Student: What is the target, and where does the binder sit?

Tutor: It is a bacterial HPt domain-containing protein. The site is mostly helical, with nonpolar side chains among charged, largely acidic ones. All structures and binding effects here are computed predictions, not experimental results.

Student: The target sequence is: MNSELDLSYLEEVTGGSSEMIVEMLRLFVKDTPDQLSNLEKNVKDGDWDAVRAEAHKLKPTFQYVGMDDTHMLVADLETKARNREQIERMPELVESIKRNFNEALTSFEIKIKELSS

The starting minibinder, 94 residues long, is: MSAQLRRVVRKLEESEDPDLLDDDRDNLAYLYRSYIERRFRDSPAALDRLLGQLDDVVAALSAAADAGDALGFVLIQAGFSYEIQRVAREVAAQ

A model of the two together, with the target as the first chain:
Amino acid sequence: MNSELDLSYLEEVTGGSSEMIVEMLRLFVKDTPDQLSNLEKNVKDGDWDAVRAEAHKLKPTFQYVGMDDTHMLVADLETKARNREQIERMPELVESIKRNFNEALTSFEIKIKELSS
Amino acid sequence: MSAQLRRVVRKLEESEDPDLLDDDRDNLAYLYRSYIERRFRDSPAALDRLLGQLDDVVAALSAAADAGDALGFVLIQAGFSYEIQRVAREVAAQ
Repeated sequence: MNSELDLSYLEEVTGGSSEMIVEMLRLFVKDTPDQLSNLEKNVKDGDWDAVRAEAHKLKPTFQYVGMDDTHMLVADLETKARNREQIERMPELVESIKRNFNEALTSFEIKIKELSS
Repeated sequence: MSAQLRRVVRKLEESEDPDLLDDDRDNLAYLYRSYIERRFRDSPAALDRLLGQLDDVVAALSAAADAGDALGFVLIQAGFSYEIQRVAREVAAQ
């Protein structure tokens, strides 16, 4: 039920412009899959600096689209990569982040269509 | 104040990560740049104007974040979104 999108953040930062909201959602939907794939690869490769940098960039984007739980998982991953701590838990974090994004993807696509009409 | 102001205040008060608002600044810059480049690709004067303003906005957001100025951060962000919309209307009227 509360898997519905909370766009209040985007509404505030765009001044309620549906055109800007749509383009920001499109950018999120377009770019996030590749960013998650890179994150997964860098975890598998043990490139902790790359994991930190990619998590850093991703962290606020989930907050912008109202995925606060996923934002917290990305922040946790960034902290672990920065500190080189609990590295064995990173694959599980990446899988949870990917799952949450994929489960929400249809809702984003529906919302983009609604705001574009 | 707005929900955005409360969110920024909460981040500044709860931060164990000293660069949390730097992340927000960088993602806003990326999102605004991508929108501006797409929306104004056929309006070079507007494109150059807004990209130049974006550089100034990024610097101002950084200064507000470093000062712990939540209201300033939100107002700079809101002001730039209104400027983008105003320029879009200006271009459309031509």

Each step is compared with the incumbent, the best design so far. What happens with L31A? Binder Leu31 rests against target Met24, Leu27 and Tyr64.

Tutor: Predicted affinity decreases sharply, and the variant has no reliable pose from which to read contacts. Alanine is probably too short to cover this hydrophobic patch.

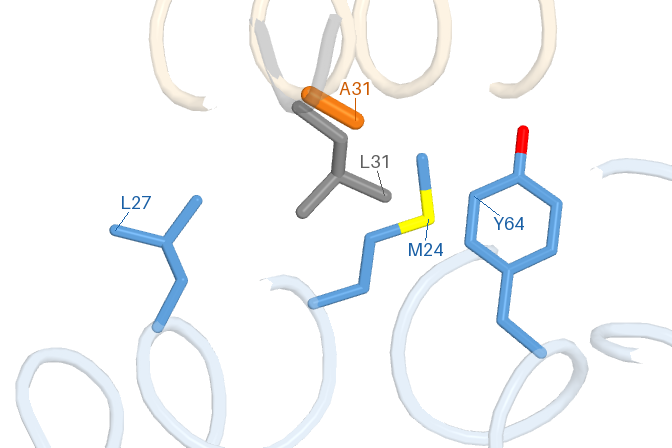
L31A overlaid on the incumbent's pose, with the old side chain gray, the new one orange, and target Met24, Leu27 and Tyr64 blue. Throughout, dashed lines are the polar contacts of just the one model drawn; the description keeps to bonds found in a majority of the models.

Student: And K11R? Binder Lys11 hydrogen-bonds to target Gln63.

Tutor: Modelled affinity decreases, and the placement becomes uncertain. The charge is preserved, so arginine's broader tip may be the difficulty.

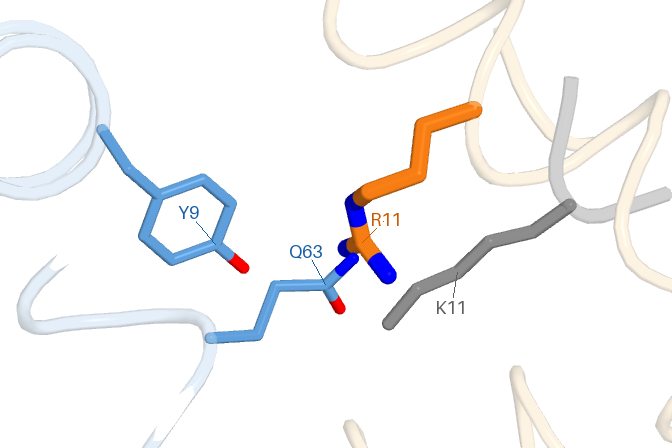
K11R on the incumbent's pose, beside target Tyr9 and Gln63.

Student: Binder Tyr30 touches target Leu27 and hydrogen-bonds to Asp31. What does Y30T do?

Tutor: It decreases predicted affinity and leaves no dependable pose. Threonine has a hydroxyl too, but probably lacks the reach to serve both partners.

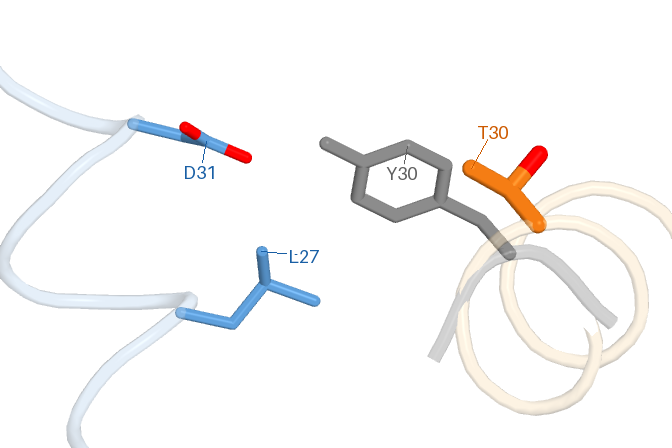
Y30T on the incumbent's pose, near target Leu27 and Asp31.

Student: How about S34L, where the binder's serine also meets target Leu27?

Tutor: Expected affinity decreases. The new contacts are unclear, but leucine may be too bulky here, even with a nonpolar neighbour.

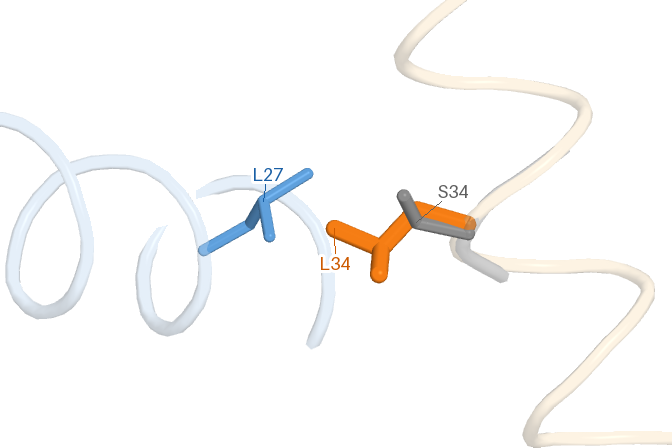
S34L on the incumbent's pose, next to target Leu27.

Student: In D23Y/S81F, binder Asp23 starts with a hydrogen bond to target His56 and a salt bridge to Lys59. Binder Ser81 bonds to the target's Val13 backbone and touches Thr14. What follows?

Tutor: Predicted affinity is essentially unchanged, so the start remains the incumbent. The new tyrosine lies against target Pro60 and Tyr64, and the phenylalanine against Val13, Thr14 and Met20. Binder Asp17 gains contacts with target Lys59 and His71, but binder Asn27 loses Pro60 and Tyr64, and binder Leu31 loses Tyr64. The gains may simply offset the losses.

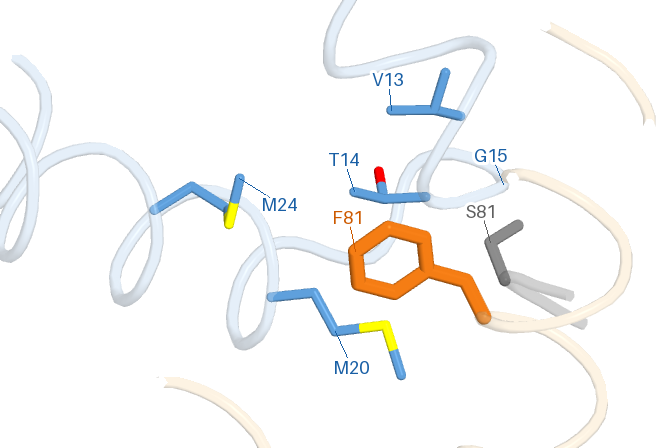
S81F with target Val13, Thr14 and Met20.

Student: What of S34H/R39Q? The serine touches target Leu27, and the arginine forms a salt bridge with target Glu19.

Tutor: There is a large decrease in computed affinity, with no settled pose. Crowding at 34 and a lost charge pair are both plausible, but their shares cannot be separated.

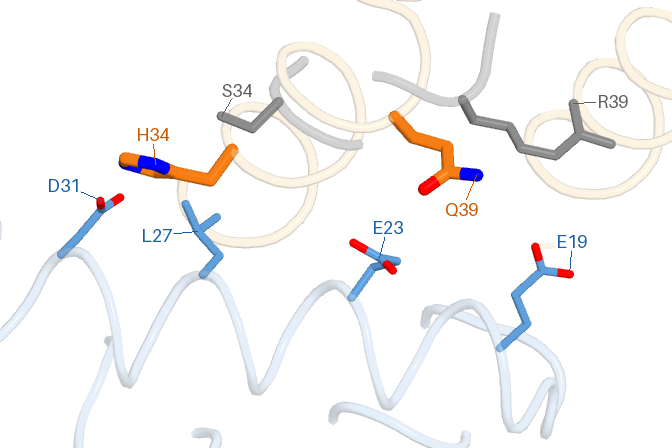
S34H/R39Q with target Glu19, Glu23, Leu27 and Asp31.

Student: Binder Gln85 hydrogen-bonds to the target's Thr14 backbone and leans on Met20. How does Q85H fare?

Tutor: Predicted affinity decreases. The geometry is uncertain, though a rigid ring may not reach the backbone as the flexible amide does.

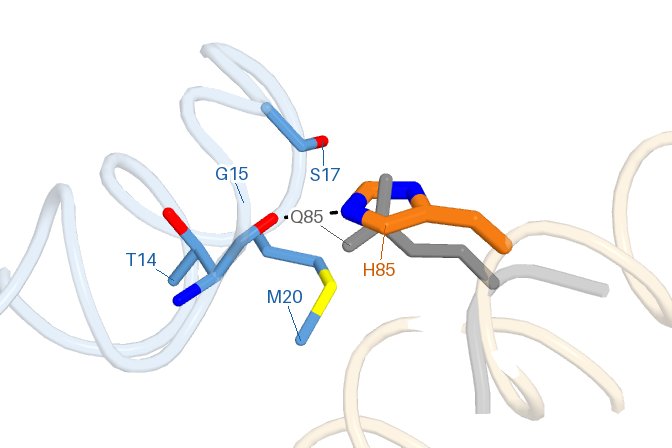
Q85H near target Thr14, Ser17 and Met20.

Student: And Y32F? That tyrosine bonds to the target's Val13 backbone and packs against Met20 and Met24.

Tutor: The swap decreases modelled affinity, leaving the pose unresolved. Only the hydroxyl is removed, which suggests that its hydrogen bond matters.

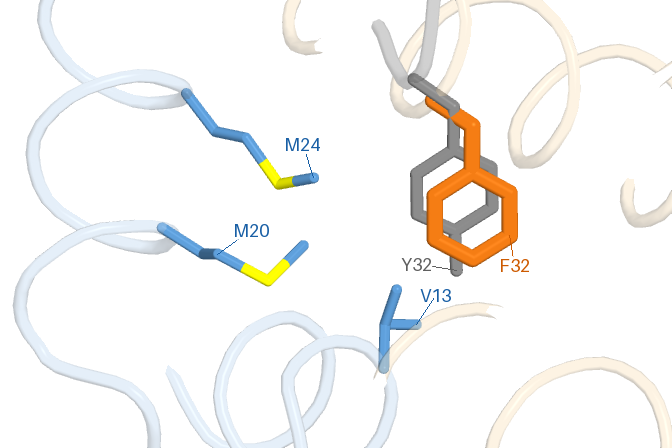
Y32F with target Val13, Met20 and Met24.

Student: R7K/Y35H changes an arginine lying on target Tyr9, and a tyrosine spanning target Glu19, Met20 and Glu23. What is the result?

Tutor: Expected affinity decreases steeply, and no trustworthy placement emerges. Both replacements are smaller and may cover less surface, but neither can be singled out.

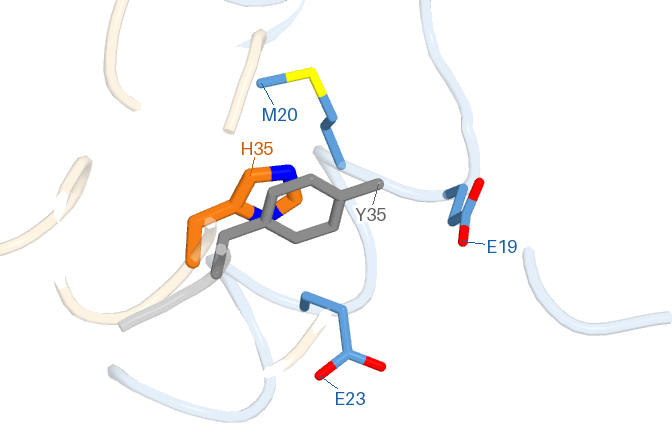
Y35H on the incumbent's pose, by target Glu19, Met20 and Glu23.

Student: What about Q85T, at the glutamine that meets target Thr14 and Met20?

Tutor: A decrease in affinity is predicted, without a clear pose. Threonine is polar but short, so, as with histidine, the backbone bond may be out of reach.

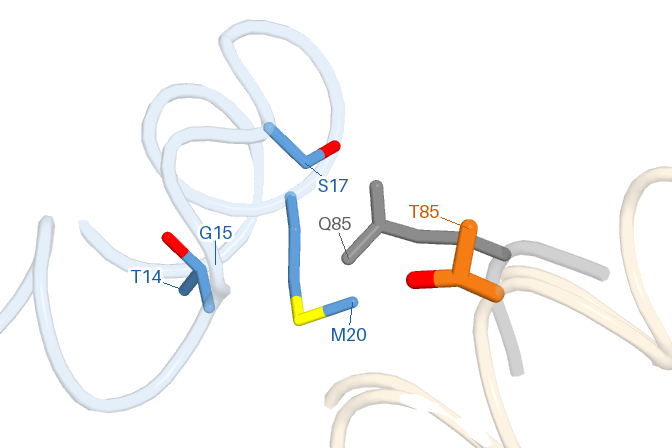
Q85T near target Thr14, Ser17 and Met20.

Student: For A3S/R7G, binder Ala3 has no steady partner, while binder Arg7 touches target Tyr9. How does this step go?

Tutor: Computed affinity decreases greatly, and the contacts cannot be assigned. Glycine removes a packing side chain and may loosen the first helix, although the serine could contribute.

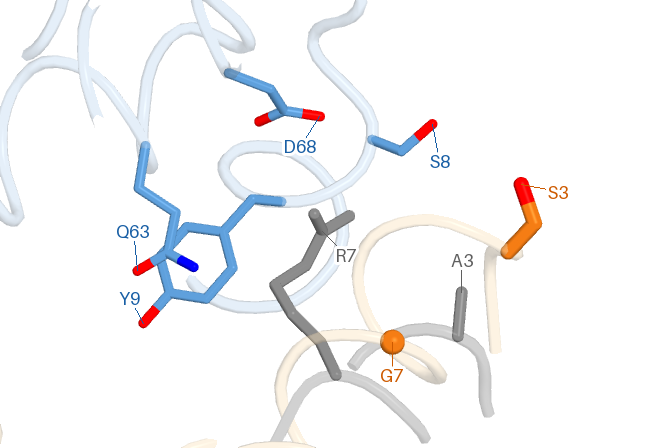
A3S/R7G with target Ser8, Tyr9, Gln63 and Asp68.

Student: And Y32M/I84M? Both old residues touch target Met20, and the tyrosine also engages Met24 and the Val13 backbone.

Tutor: The predicted decrease in affinity is large, with the arrangement in doubt. Like phenylalanine, methionine lacks the hydroxyl, and it gives up the ring too. The swap at 84 may add to the cost.

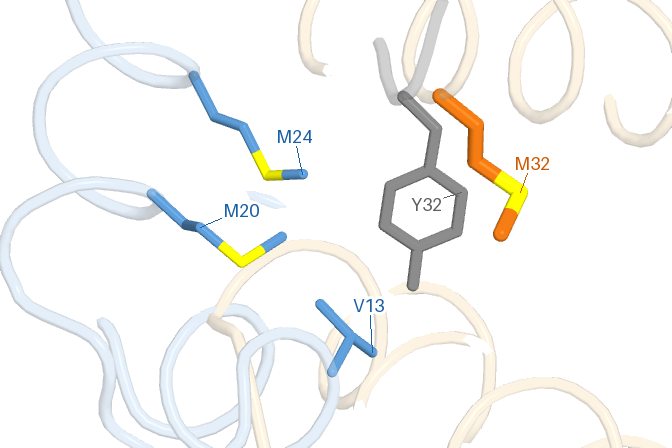
Y32M on the incumbent's pose, with target Val13, Met20 and Met24.

Student: In Q77V/I84E, the glutamine contacts target Val13 and the isoleucine target Met20. What happens?

Tutor: Modelled affinity decreases strongly, and the binder cannot be placed reliably. A charge beside methionine could be costly to bury, though valine's effect is not isolated.

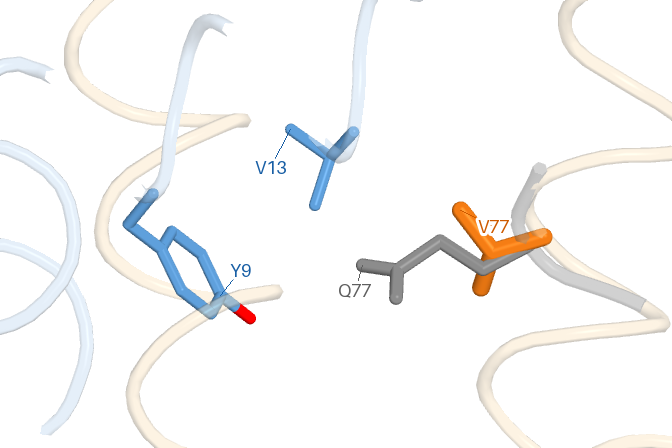
Q77V on the incumbent's pose, near target Tyr9 and Val13.

Student: What does R7E/K11N do, replacing the partners of target Tyr9 and Gln63?

Tutor: It brings a large decrease in predicted affinity and an uncertain pose. Removing two positive charges and adding a negative one probably suits this acidic surface poorly.

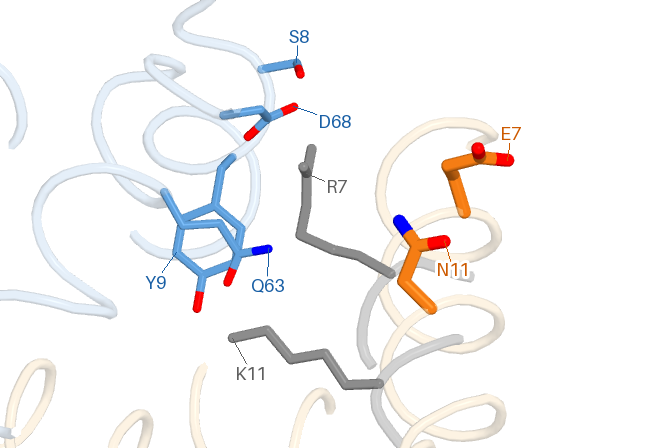
R7E/K11N on the incumbent's pose, with target Tyr9, Gln63 and Asp68.

Student: And Y35R/R39M? The tyrosine covers target Glu19, Met20 and Glu23, and the arginine pairs with Glu19.

Tutor: Expected affinity decreases markedly, so the start is still the incumbent. No firm pose is available, but an arginine at 35 apparently cannot make up for removing the ring and the original salt bridge.

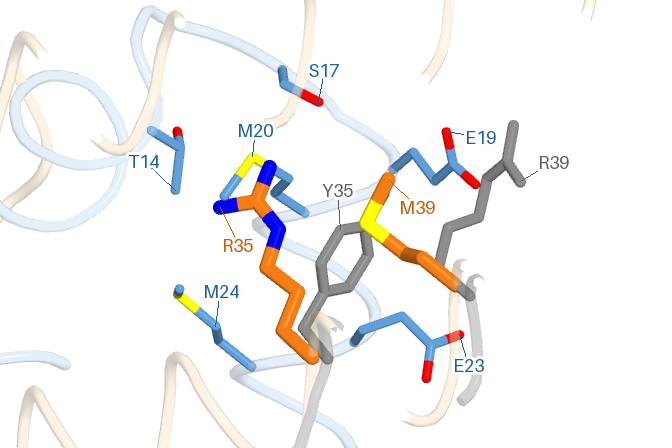
Y35R/R39M on the incumbent's pose, beside target Glu19, Met20 and Glu23.

Student: Binder Asn27 sits against target Pro60 and Tyr64. How does N27Y fare?

Tutor: Predicted affinity increases greatly, and this variant becomes the incumbent. The tyrosine keeps both partners and adds target Thr61, probably filling the space more fully with its ring. Binder Ser2 and Ala3 gain hydrogen bonds to target Glu12, and the alanine meets Tyr9. Meanwhile, binder Leu31 loses target Tyr64, and binder Ser81 its bond to Val13.

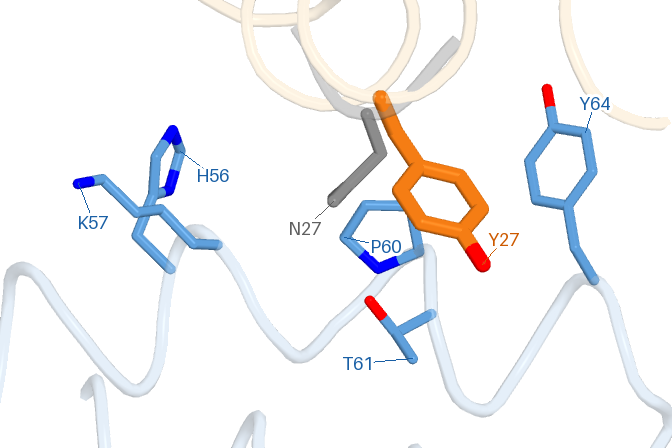
N27Y with target Pro60, Thr61 and Tyr64.

Student: On that background, what about L28G/R38K? The leucine touches target Val13 and Tyr64. The arginine packs and forms a salt bridge with target Glu23, near the like charge of target Arg26.

Tutor: Modelled affinity increases, and both swaps carry forward. Glycine only grazes Tyr64, while lysine keeps the salt bridge, loses the packing and stays near Arg26. The pose shifts: binder Gln4 gains contact with target Ser8 and hydrogen bonds to Glu11 and Glu12, as binder Ser2 and Ala3 lose their new contacts. Removing bulk may let the binder settle differently, but the contacts do not clearly explain the gain or show which swap supplies it.

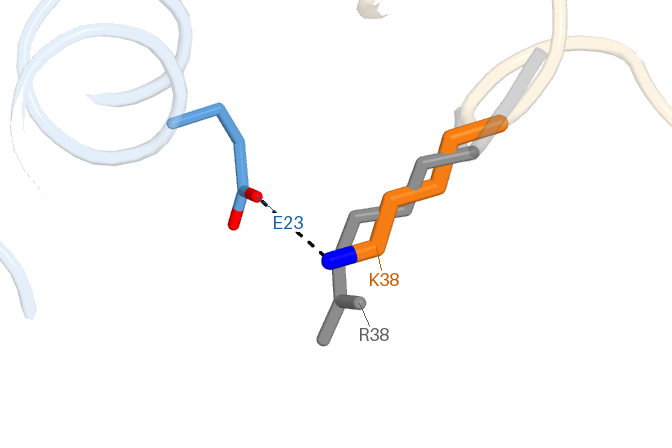
R38K beside target Glu23.

Student: And Y27S, where the tyrosine contacts target Pro60, Thr61 and Tyr64?

Tutor: Computed affinity decreases sharply, and the incumbent stays. Serine still touches Pro60 and Tyr64 but loses Thr61, and a new bond from the binder's Gly28 backbone to Tyr64 does not compensate. Like asparagine, serine seems too small for this spot.

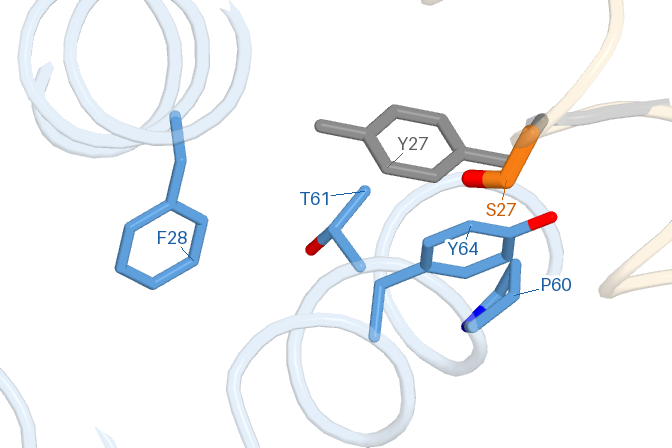
Y27S with target Phe28, Pro60, Thr61 and Tyr64.

Student: Which design ranks best overall?

Tutor: The one carrying N27Y/L28G/R38K, with a confidently modelled interface and predicted affinity far above the start. Its sequence is: MSAQLRRVVRKLEESEDPDLLDDDRDYGAYLYRSYIEKRFRDSPAALDRLLGQLDDVVAALSAAADAGDALGFVLIQAGFSYEIQRVAREVAAQ

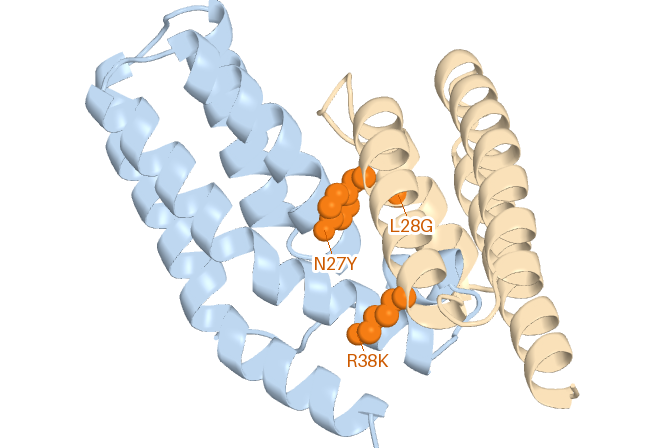
The whole final complex, with the target pale blue, the binder pale orange, and side chains that differ from the start as orange spheres.

Student: What does this target want from a binder?

Tutor: The predictions favor large aromatic and nonpolar side chains at particular places along the binder's second helix. Tyr27 is the clearest case, covering target Pro60, Thr61 and Tyr64, while binder Leu31 fills the patch at target Met24 and Leu27. They also favor polar groups with enough reach: binder Tyr30 for target Asp31, and binder Tyr32 and Gln85 for the target backbone at Val13 and Thr14.

At the edges, positive binder residues at 11, 38 and 39 meet acidic partners, with lysine preferred to arginine at 11. Binder Arg7, Tyr35, Arg39, Gln77 and Ile84 look worth keeping, though that evidence comes only from paired swaps. The predictions disfavor small residues at binder positions 27 and 31, bulk at 34, loss of the hydroxyl at 32 and, more tentatively, negative charge at 7 or 84.